# Mutating a minibinder against UreE

The target is urease accessory protein UreE from Paenibacillus azoreducens, or possibly one domain of it.

Target sequence: MIIEEIIANIEHLDREEIGKRHIEKVYLESADLVKRIQRVTTDHGNEIGIRLKQQRDLVAGDVLYMDDKNMIIVDVHSDDLLVIRPRSLQEMGNIAHQLGNRHLPAQFERDEMLVQYDYLVEELLVQLHIPHAREERKVKQAFRHIGHSHG

Starting binder: SKKDFAKAAKYIFLAMQDPGNMDALAKEIAELLKENPGSPEIDFSSGDEKGEKFQKLLKEYLNQ

Predicted structure:
Amino acid sequence: MIIEEIIANIEHLDREEIGKRHIEKVYLESADLVKRIQRVTTDHGNEIGIRLKQQRDLVAGDVLYMDDKNMIIVDVHSDDLLVIRPRSLQEMGNIAHQLGNRHLPAQFERDEMLVQYDYLVEELLVQLHIPHAREERKVKQAFRHIGHSHG
Amino acid sequence: SKKDFAKAAKYIFLAMQDPGNMDALAKEIAELLKENPGSPEIDFSSGDEKGEKFQKLLKEYLNQ
């Protein structure tokens, strides 16, 4: 089986559509979400090829296959993260400034800044007295440098 | 309001990585701060050249 297109993301499907189907998962490392061409094995032992025609990353919850009885979806293994929880806008601004200057990949959700674990970043957070925790967490998207057009 | 912190942090982070967008990002943060009176001022003036440039732009938009 070769998957050339992503059908949908599970976030955008009705619970009835999900609940009537058996769920089979492809577990990826978050770093592999950027790979549009790869061979993977599902949690049921089925081998599938991914060869996306679209210029996009895989995202957790992406539906690779769907029929009337079955779904195959993307899931991710946990990453070892630093979860940064500044107490104020000043603390948030300070750490965003410092990490931005280092060109580290980061994700921003709600009141948290997420980076992959890095001993030097941890030392910086301690020196700045910024609340943080080291956690294993599933991310929805790959960590990438933010590339964008100036448009 | 904690949503606002994450948005501000993202824009500061982007401005430090790609200074070509710094003006637009400073404008967006200034508008966010005006909508949230009492938010502490962010001060980068003693940090580095990019931080000082961003701080100047931010203050300019806050005074509009």
């Amino acid at each position: 089986m070769i998957i050339e297109e992503i059908i949908a993301n599970i976030e955008h499907l009705d619970r009835e559509e999900i609940g009537k189907r058996h769920i089979e998962k492809v577990y990826l490392e978050s770093a592999d979400l950027v790979k549009r061409i790869q061979r993977v094995t599902t949690d049921h032992g089925n081998e599938i090829g991914i060869r996306l025609k679209q210029q996009r990353d895989l995202v957790a919850g992406d539906v690779l296959y769907m029929d009337d009885k079955n779904m195959i979806i993307v899931d991710v293994h946990s990453d070892d993260l630093l979860v940064i929880r500044p107490r104020s806008l000043q603390e948030m601004g300070n750490i965003a400034h410092q990490l931005g200057n280092r060109h580290l990949p980061a994700q921003f959700e709600r009141d948290e800044m997420l980076v992959q674990y890095d001993y030097l970043v941890e030392e910086l957070l301690v020196q700045l007295h910024i609340p943080h925790a080291r956690e294993e967490r599933k991310v929805k998207q790959a960590f990438r440098h933010i590339g964008h057009s100036h448009g | 309001s904690k949503k606002d912190f994450a948005k501000a942090a993202k824009y500061i982070f982007l401005a430090m990585q790609d200074p070509g967008n710094m003006d637009a990002l400073a404008k967006e943060i200034a508008e966010l701060l005006k909508e949230n009176p009492g938010s502490p001022e962010i001060d980068f003036s003693s940090g580095d050249e990019k931080g000082e440039k961003f701080q100047k732009l931010l203050k300019e938009y806050l005074n509009q």

The binder has 64 residues and three helices, with a loop between the second and third. It begins without a reliable placement on the target. All structures and binding changes here are computed, and none is measured. Each mutant is made from the best design so far, the current lead, and compared with it. Mutated positions are always the binder's.

## Mutant 1

F5, in helix 1, has no dependable contacts while the binder's placement is uncertain. What does F to L at position 5 do?

Prediction: Computed affinity is about unchanged, and the starting design remains the current lead. Replacing the ring with a smaller hydrophobic group leaves the placement unresolved.

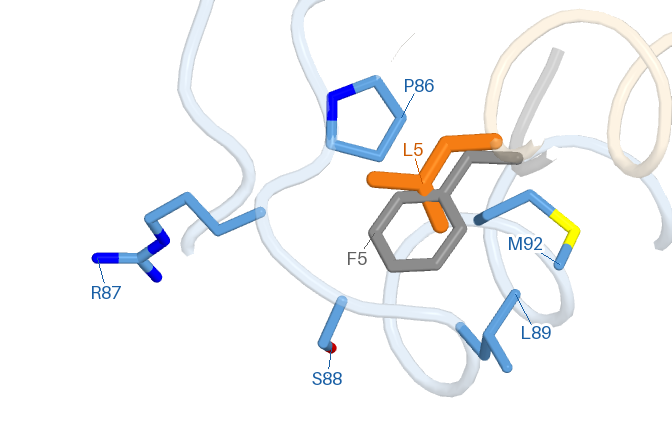
F to L at position 5 near target S88, L89 and M92, with the old side chain gray, the new one orange and target residues blue. In every panel, a dashed line is a polar contact in that particular model; some don't hold up in repeat predictions, and the text doesn't count them.

## Mutant 2

Neither K2 in helix 1 nor L33 in helix 2 has an established partner. How does K to R at position 2 fare together with L to F at position 33?

Prediction: Predicted affinity rises, and this becomes the current lead. The binder now has a defined position, with R2 forming a salt bridge to target D111 and F33 resting against target L89. The charge pair, the hydrophobic contact or both could be responsible.

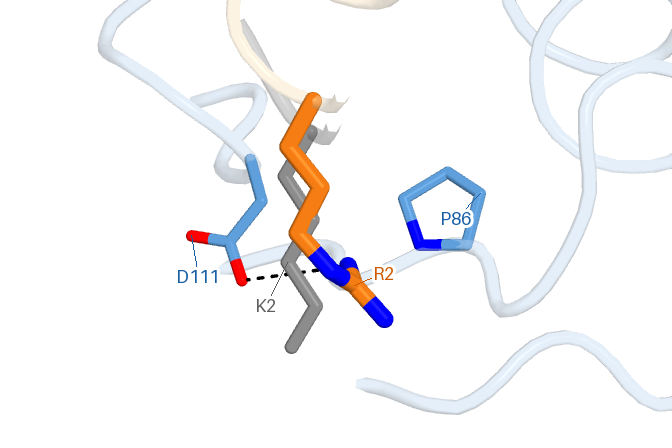
K to R at position 2, with target P86 and D111.

## Mutant 3

A9 in helix 1 lies against target M92 and F108, and I42 in the loop against target L89 and G93. What follows from A to L at position 9 with I to E at position 42?

Prediction: The pair underperforms in silico and is dropped. L9 additionally reaches target P86, A96 and M113, but E42 only grazes target L89 and Q90. Binder R2 loses its salt bridge, and F5 shifts from target S88 and L89 to M92. Leucine may crowd the helix, or glutamate may be poorly suited to a hydrophobic spot.

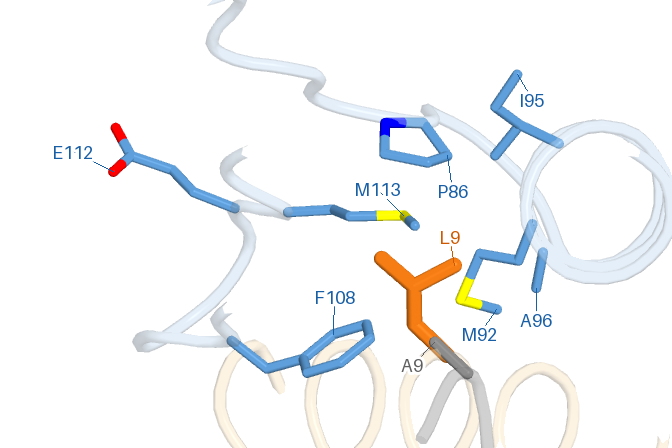
A to L at position 9, with target residues including M92, F108 and M113.

## Mutant 4

F5 now contacts target S88 and L89, while K50 in helix 3 brushes target N101. What happens with F to M at position 5 and K to R at position 50?

Prediction: The combination is expected to hurt and is not kept. The binder's placement becomes uncertain, so no contacts explain the result, and the two mutations cannot be separated.

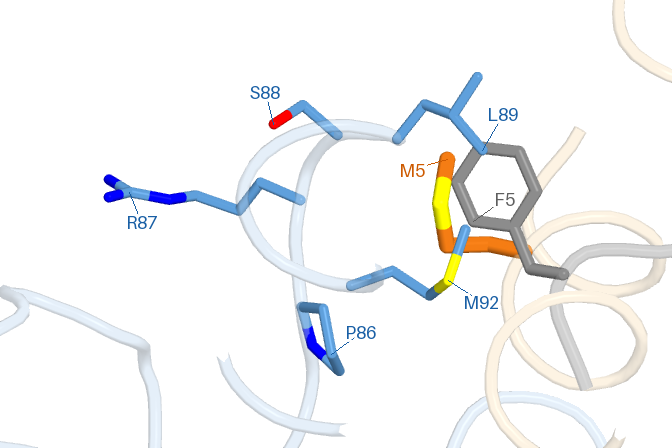
F to M at position 5, near target S88, L89 and M92.

## Mutant 5

D48, in the loop, hydrogen-bonds to target H97 and N101 and lies against the histidine. How does D to Q at position 48 compare?

Prediction: Predicted affinity falls, so D48 stays. Q48 makes no lasting target contact, and binder I12 loses target M92. The short, charged aspartate probably places its oxygens where the longer, neutral glutamine cannot.

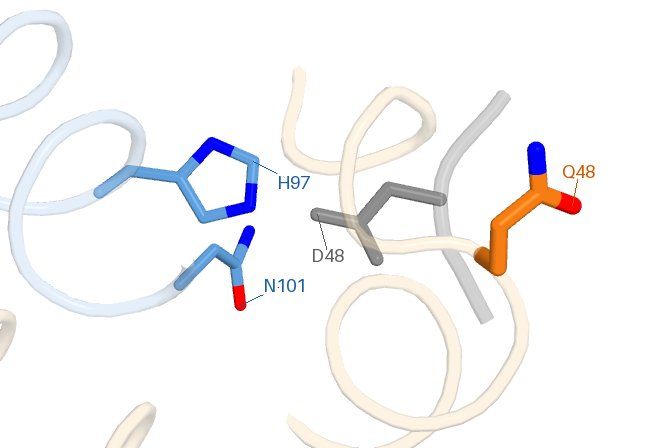
D to Q at position 48, with target H97 and N101.

## Mutant 6

S46, also in the loop, has no consistent contact with the target. What is the effect of S to K at position 46?

Prediction: The mutation is computed to be roughly neutral, and the current lead stands. K46 finds no partner either, which suggests that its charge stays in solvent.

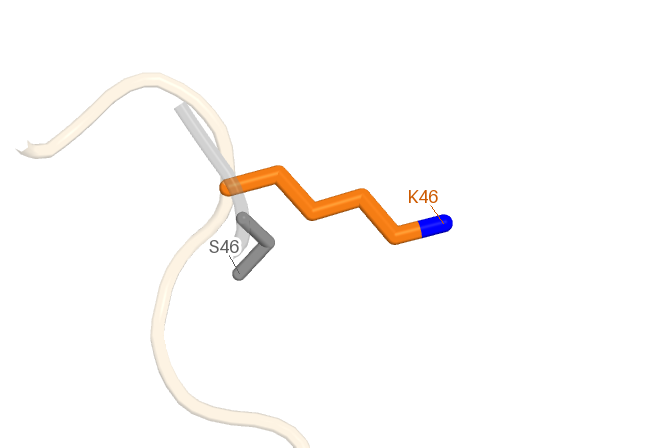
S to K at position 46, with no target residue close enough to draw.

## Mutant 7

A8 in helix 1 touches target M92, and P40 in the loop touches target L89. What comes of A to V at position 8 with P to I at position 40?

Prediction: The mutant performs about as well in silico and is not adopted. V8 keeps target M92, while I40 loses L89. Binder A6 gains contact with target F108 and a backbone hydrogen bond with target R110, so gains and losses may cancel.

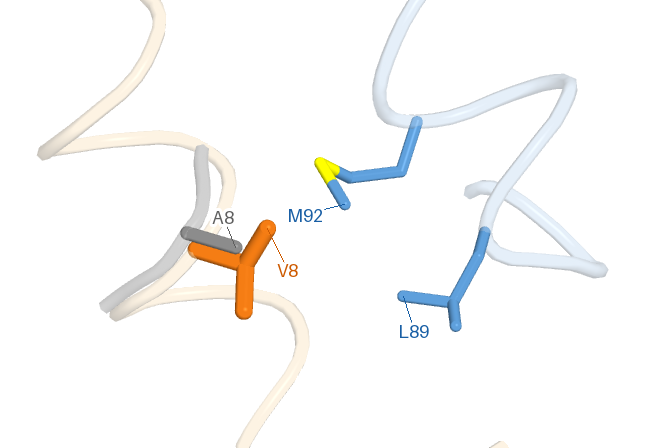
A to V at position 8, with target L89 and M92.

## Mutant 8

Q17 in helix 1 meets target G100 and H103 and hydrogen-bonds to the backbone of target L104. Binder P40 still touches target L89. How do Q to L at position 17 and P to N at position 40 fare?

Prediction: They are expected to reduce affinity and are discarded. L17, which has no polar tip, retains only target H103, and N40 has no lasting contact. Since mutant 7 tolerates losing the proline, position 17 is the likelier cause, though asparagine could have its own cost.

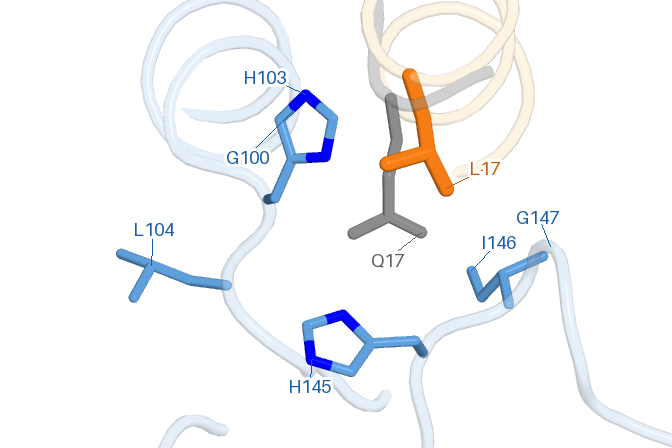
Q to L at position 17, with target residues including G100, H103 and L104.

## Mutant 9

I12 in helix 1 sits against target M92, A96 and H97, while F44 in the loop skims that histidine. What results from I to T at position 12 with F to Q at position 44?

Prediction: The pair is computed to be unfavorable and is set aside. No reliable placement remains. Both mutations replace hydrophobic side chains with polar ones, which could weaken the interface or the binder's own fold.

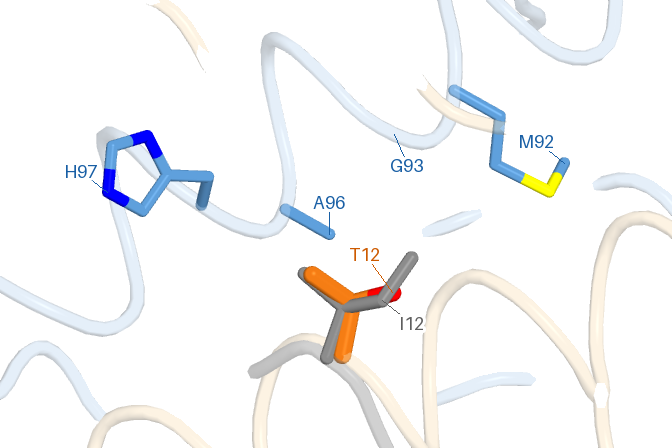
I to T at position 12, near target M92, G93, A96 and H97.

## Mutant 10

L14 in helix 1 contacts target I146. What does the isomeric swap, L to I at position 14, do?

Prediction: It underperforms in silico, so L14 stays. The placement turns uncertain, leaving no contacts to interpret. Isoleucine branches closer to the backbone and may fit this helical position less well.

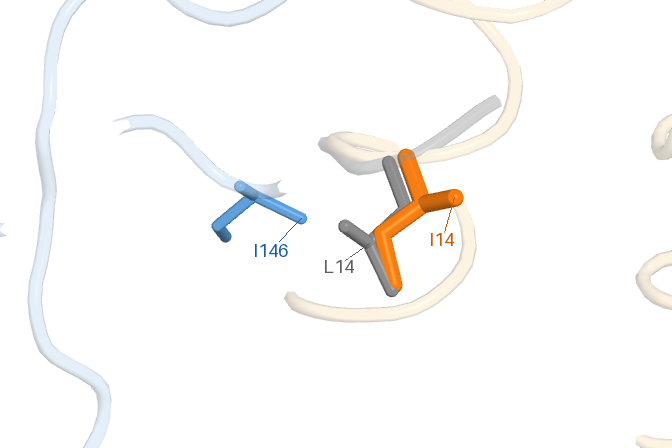
L to I at position 14, with target I146.

## Mutant 11

F13 in helix 1 is surrounded by target L99, G100, L104, A106, F108 and I146. How does F to W at position 13 change things?

Prediction: The mutation is expected to enhance affinity and gives a new current lead. W13 keeps most of those neighbors, adds target P105 and hydrogen-bonds to the backbone of target L104, while binder Q17 loses its bond to that residue. The larger ring probably fills the hydrophobic pocket better, and its NH supplies a donor that phenylalanine lacks.

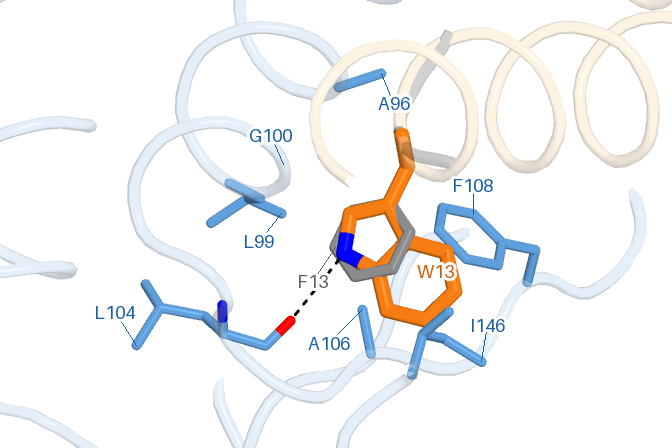
F to W at position 13, with target residues including L99, L104, F108 and I146.

## Mutant 12

W13 occupies that pocket, and M16, a turn along the helix, lies on target H97, G100 and N101. What about W to F at position 13 with M to F at position 16?

Prediction: Computed affinity holds about level, and the current lead is retained. F13 lacks the hydrogen bond and the contacts with target P105 and I146, while F16 keeps the methionine's partners. Binder I42 gains target Q90, but F5 loses target S88 and I12 loses target H97. Given mutant 11, F16 may be offsetting the loss of tryptophan.

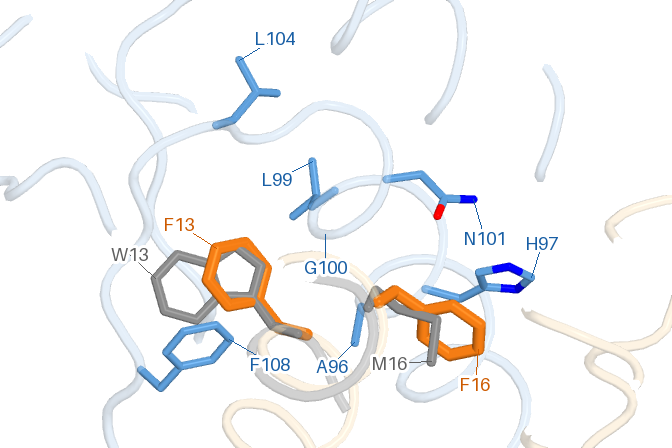
W to F at position 13 and M to F at position 16, with target residues including H97, G100, N101 and F108.

## Mutant 13

W13 is in its pocket, and F33 rests on target L89. What happens when W to F at position 13 accompanies F to Q at position 33?

Prediction: Predicted affinity falls sharply, and the pair is rejected. The binder has no dependable placement. Earlier designs dock with F13, so the polar Q33 probably accounts for much of the drop, whether through the interface or the fold.

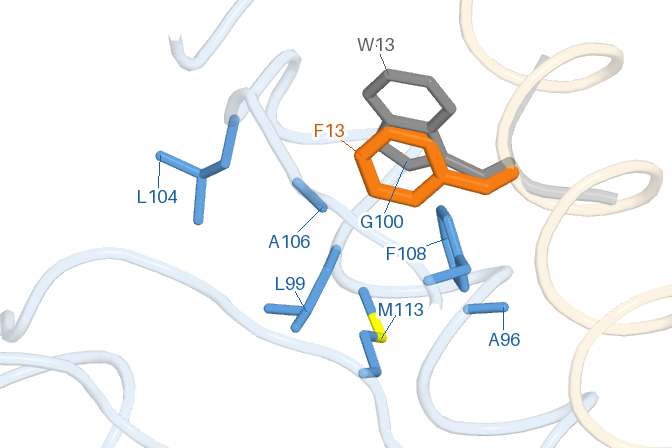
W to F at position 13, near target residues including L99, L104 and F108.

## Mutant 14

In the current lead, R2 lies against target D111, and S46 lightly touches target H97 and Q98. How do R to K at position 2 and S to P at position 46 compare?

Prediction: They are expected to hurt and are not carried forward. K2 forms a salt bridge with target D111, so an ion pair alone does not ensure a gain. P46 has no lasting contact. Proline may constrain the loop, or arginine's broader end may pack better.

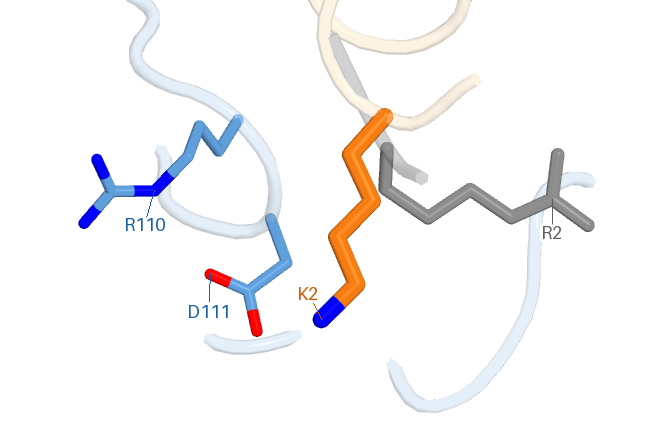
R to K at position 2, with target R110 and D111.

## Mutant 15

F5 contacts target S88 and L89, whereas Q55 in helix 3 has no regular target partner. What follows from F to M at position 5 with Q to M at position 55?

Prediction: This mutant outperforms the current lead in silico and replaces it. M5 reaches target P86, S88, L89 and M92, M55 makes no steady target contact, and the backbone of binder D43 gains a hydrogen bond to target Q90. Flexible methionine may suit this patch, but it also appears in the unfavorable mutant 4, so the accompanying mutation or the W13 background probably matters.

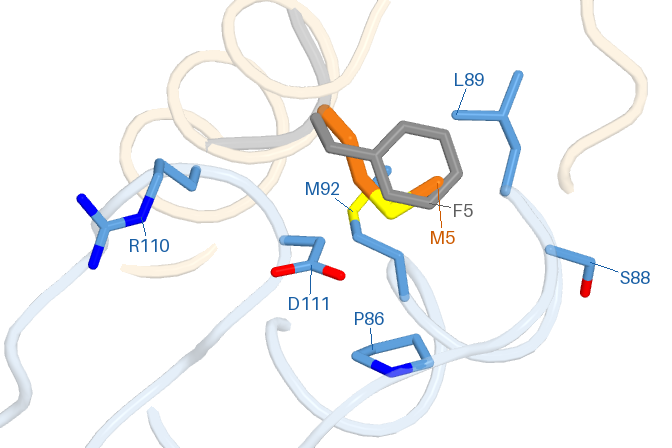
F to M at position 5, with target residues including P86, S88, L89 and M92.

## Mutant 16

W13 still contacts target L99, G100, P105, A106, F108 and I146 and bonds to the L104 backbone. What does W to I at position 13 do?

Prediction: It is computed to be strongly unfavorable, so W13 stays. I13 touches target A96, L99, G100 and I146 but loses the other partners and the hydrogen bond. Binder K10 gains target I146, while A6, A8 and Q17 each lose a contact. The pocket appears to need a broad ring, beyond mere hydrophobicity.

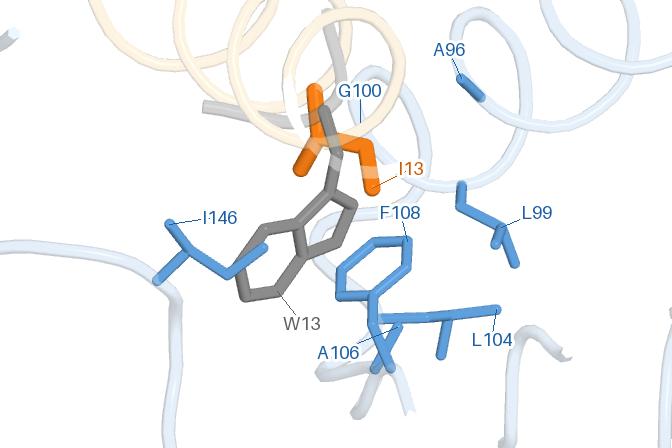
W to I at position 13, with target residues including A96, L99, F108 and I146.

## Mutant 17

G47, in the loop, has no persistent target contact. What is the effect of G to A at position 47?

Prediction: The mutation is expected to help and joins the current lead. A47 just brushes target H97. Binder E41 gains a backbone-to-backbone hydrogen bond with target Q90, while D48 no longer packs against target H97. Alanine allows fewer conformations than glycine and may steady the loop.

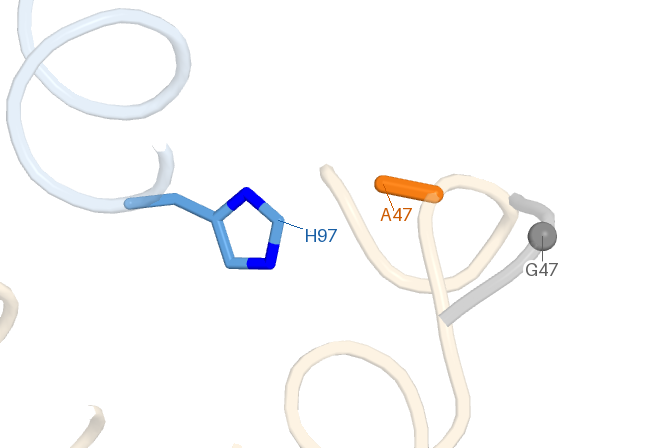
G to A at position 47, with target H97.

## Mutant 18

A9 sits against target M92, F108 and M113. How does A to Y at position 9 fare?

Prediction: It is expected to reduce affinity greatly, and A9 is retained. Y9 keeps those partners and adds target P86, but binder I12 loses target M92 and D43 loses its bond to target Q90. The ring probably wedges the surfaces apart, consistent with the result for the leucine-containing mutant 3.

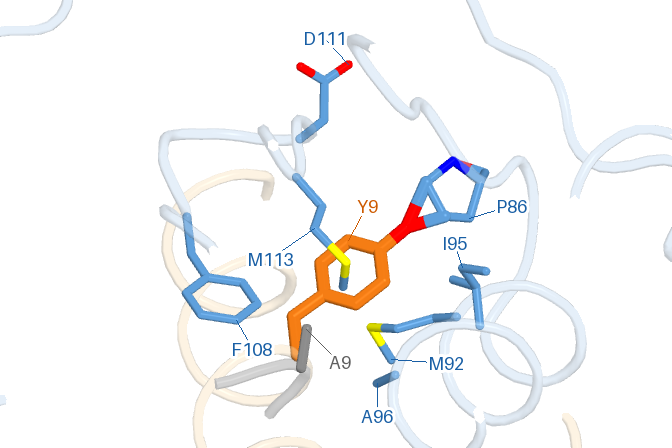
A to Y at position 9, with target residues including P86, M92, F108 and M113.

## Mutant 19

Neither K7 in helix 1 nor I29 in helix 2 touches the target consistently. What comes of K to L at position 7 with I to V at position 29?

Prediction: Predicted affinity falls, and the current lead stands. Neither new residue makes a lasting target contact. Binder M5 gains target P86 and S88, but R2 loses target R110 and A6 loses target F108 and E109. The effect seems indirect, perhaps through altered packing between the binder's helices.

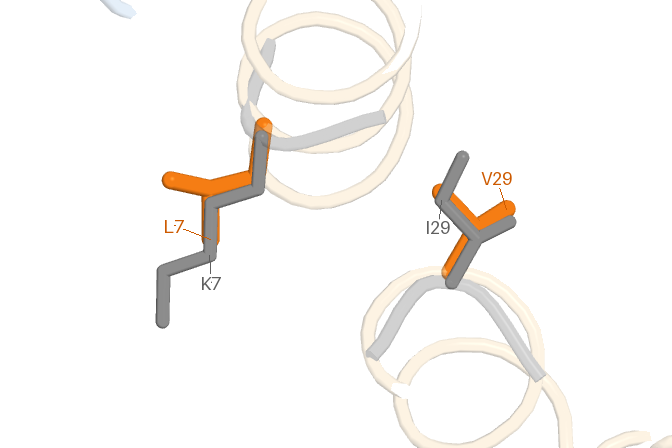
K to L at position 7 and I to V at position 29, with no target residue close enough to draw.

## What UreE wants from a binder

The best design is mutant 17, which carries R2, M5, W13, F33, A47 and M55. Its predicted affinity is far above that of the start, and its interface is modelled with confidence.

Final binder: SRKDMAKAAKYIWLAMQDPGNMDALAKEIAELFKENPGSPEIDFSSADEKGEKFMKLLKEYLNQ

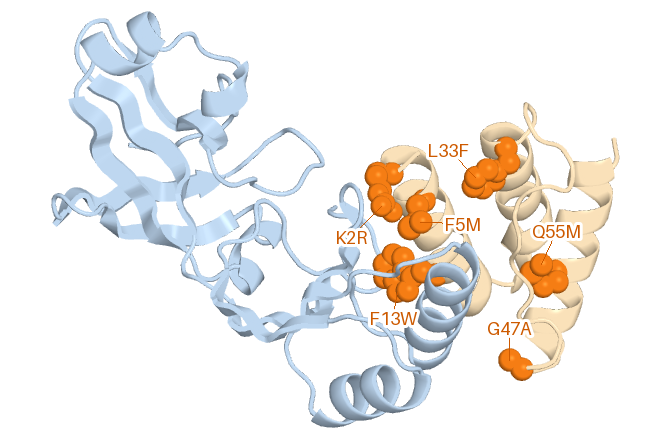
The final complex, with the target pale blue, the binder pale orange and side chains that differ from the start as orange spheres.

The predictions favor a largely hydrophobic helix 1 laid along the target helix that includes L89 to N101. At its center, binder position 13 does best with tryptophan, which fills the pocket by target L99, F108 and I146 and bonds to the L104 backbone. Position 9 favors a small alanine against target M92 and F108, and position 14 favors leucine against target I146. Binder M5, I12, M16, F33, I42 and F44 extend the nonpolar contact, although their individual contributions are not isolated.

Around the edge, the predictions favor aspartate at binder position 48 for target H97 and N101, and alanine at position 47 in a loop whose backbone bonds to target Q90. Less certainly, they favor R2 beside target D111 and Q17 beside target H103. They argue against bulk at position 9, a non-aromatic replacement such as isoleucine at 13, isoleucine at 14, glutamine at 48 and, on the evidence of paired mutations, polar substitutions in the hydrophobic face.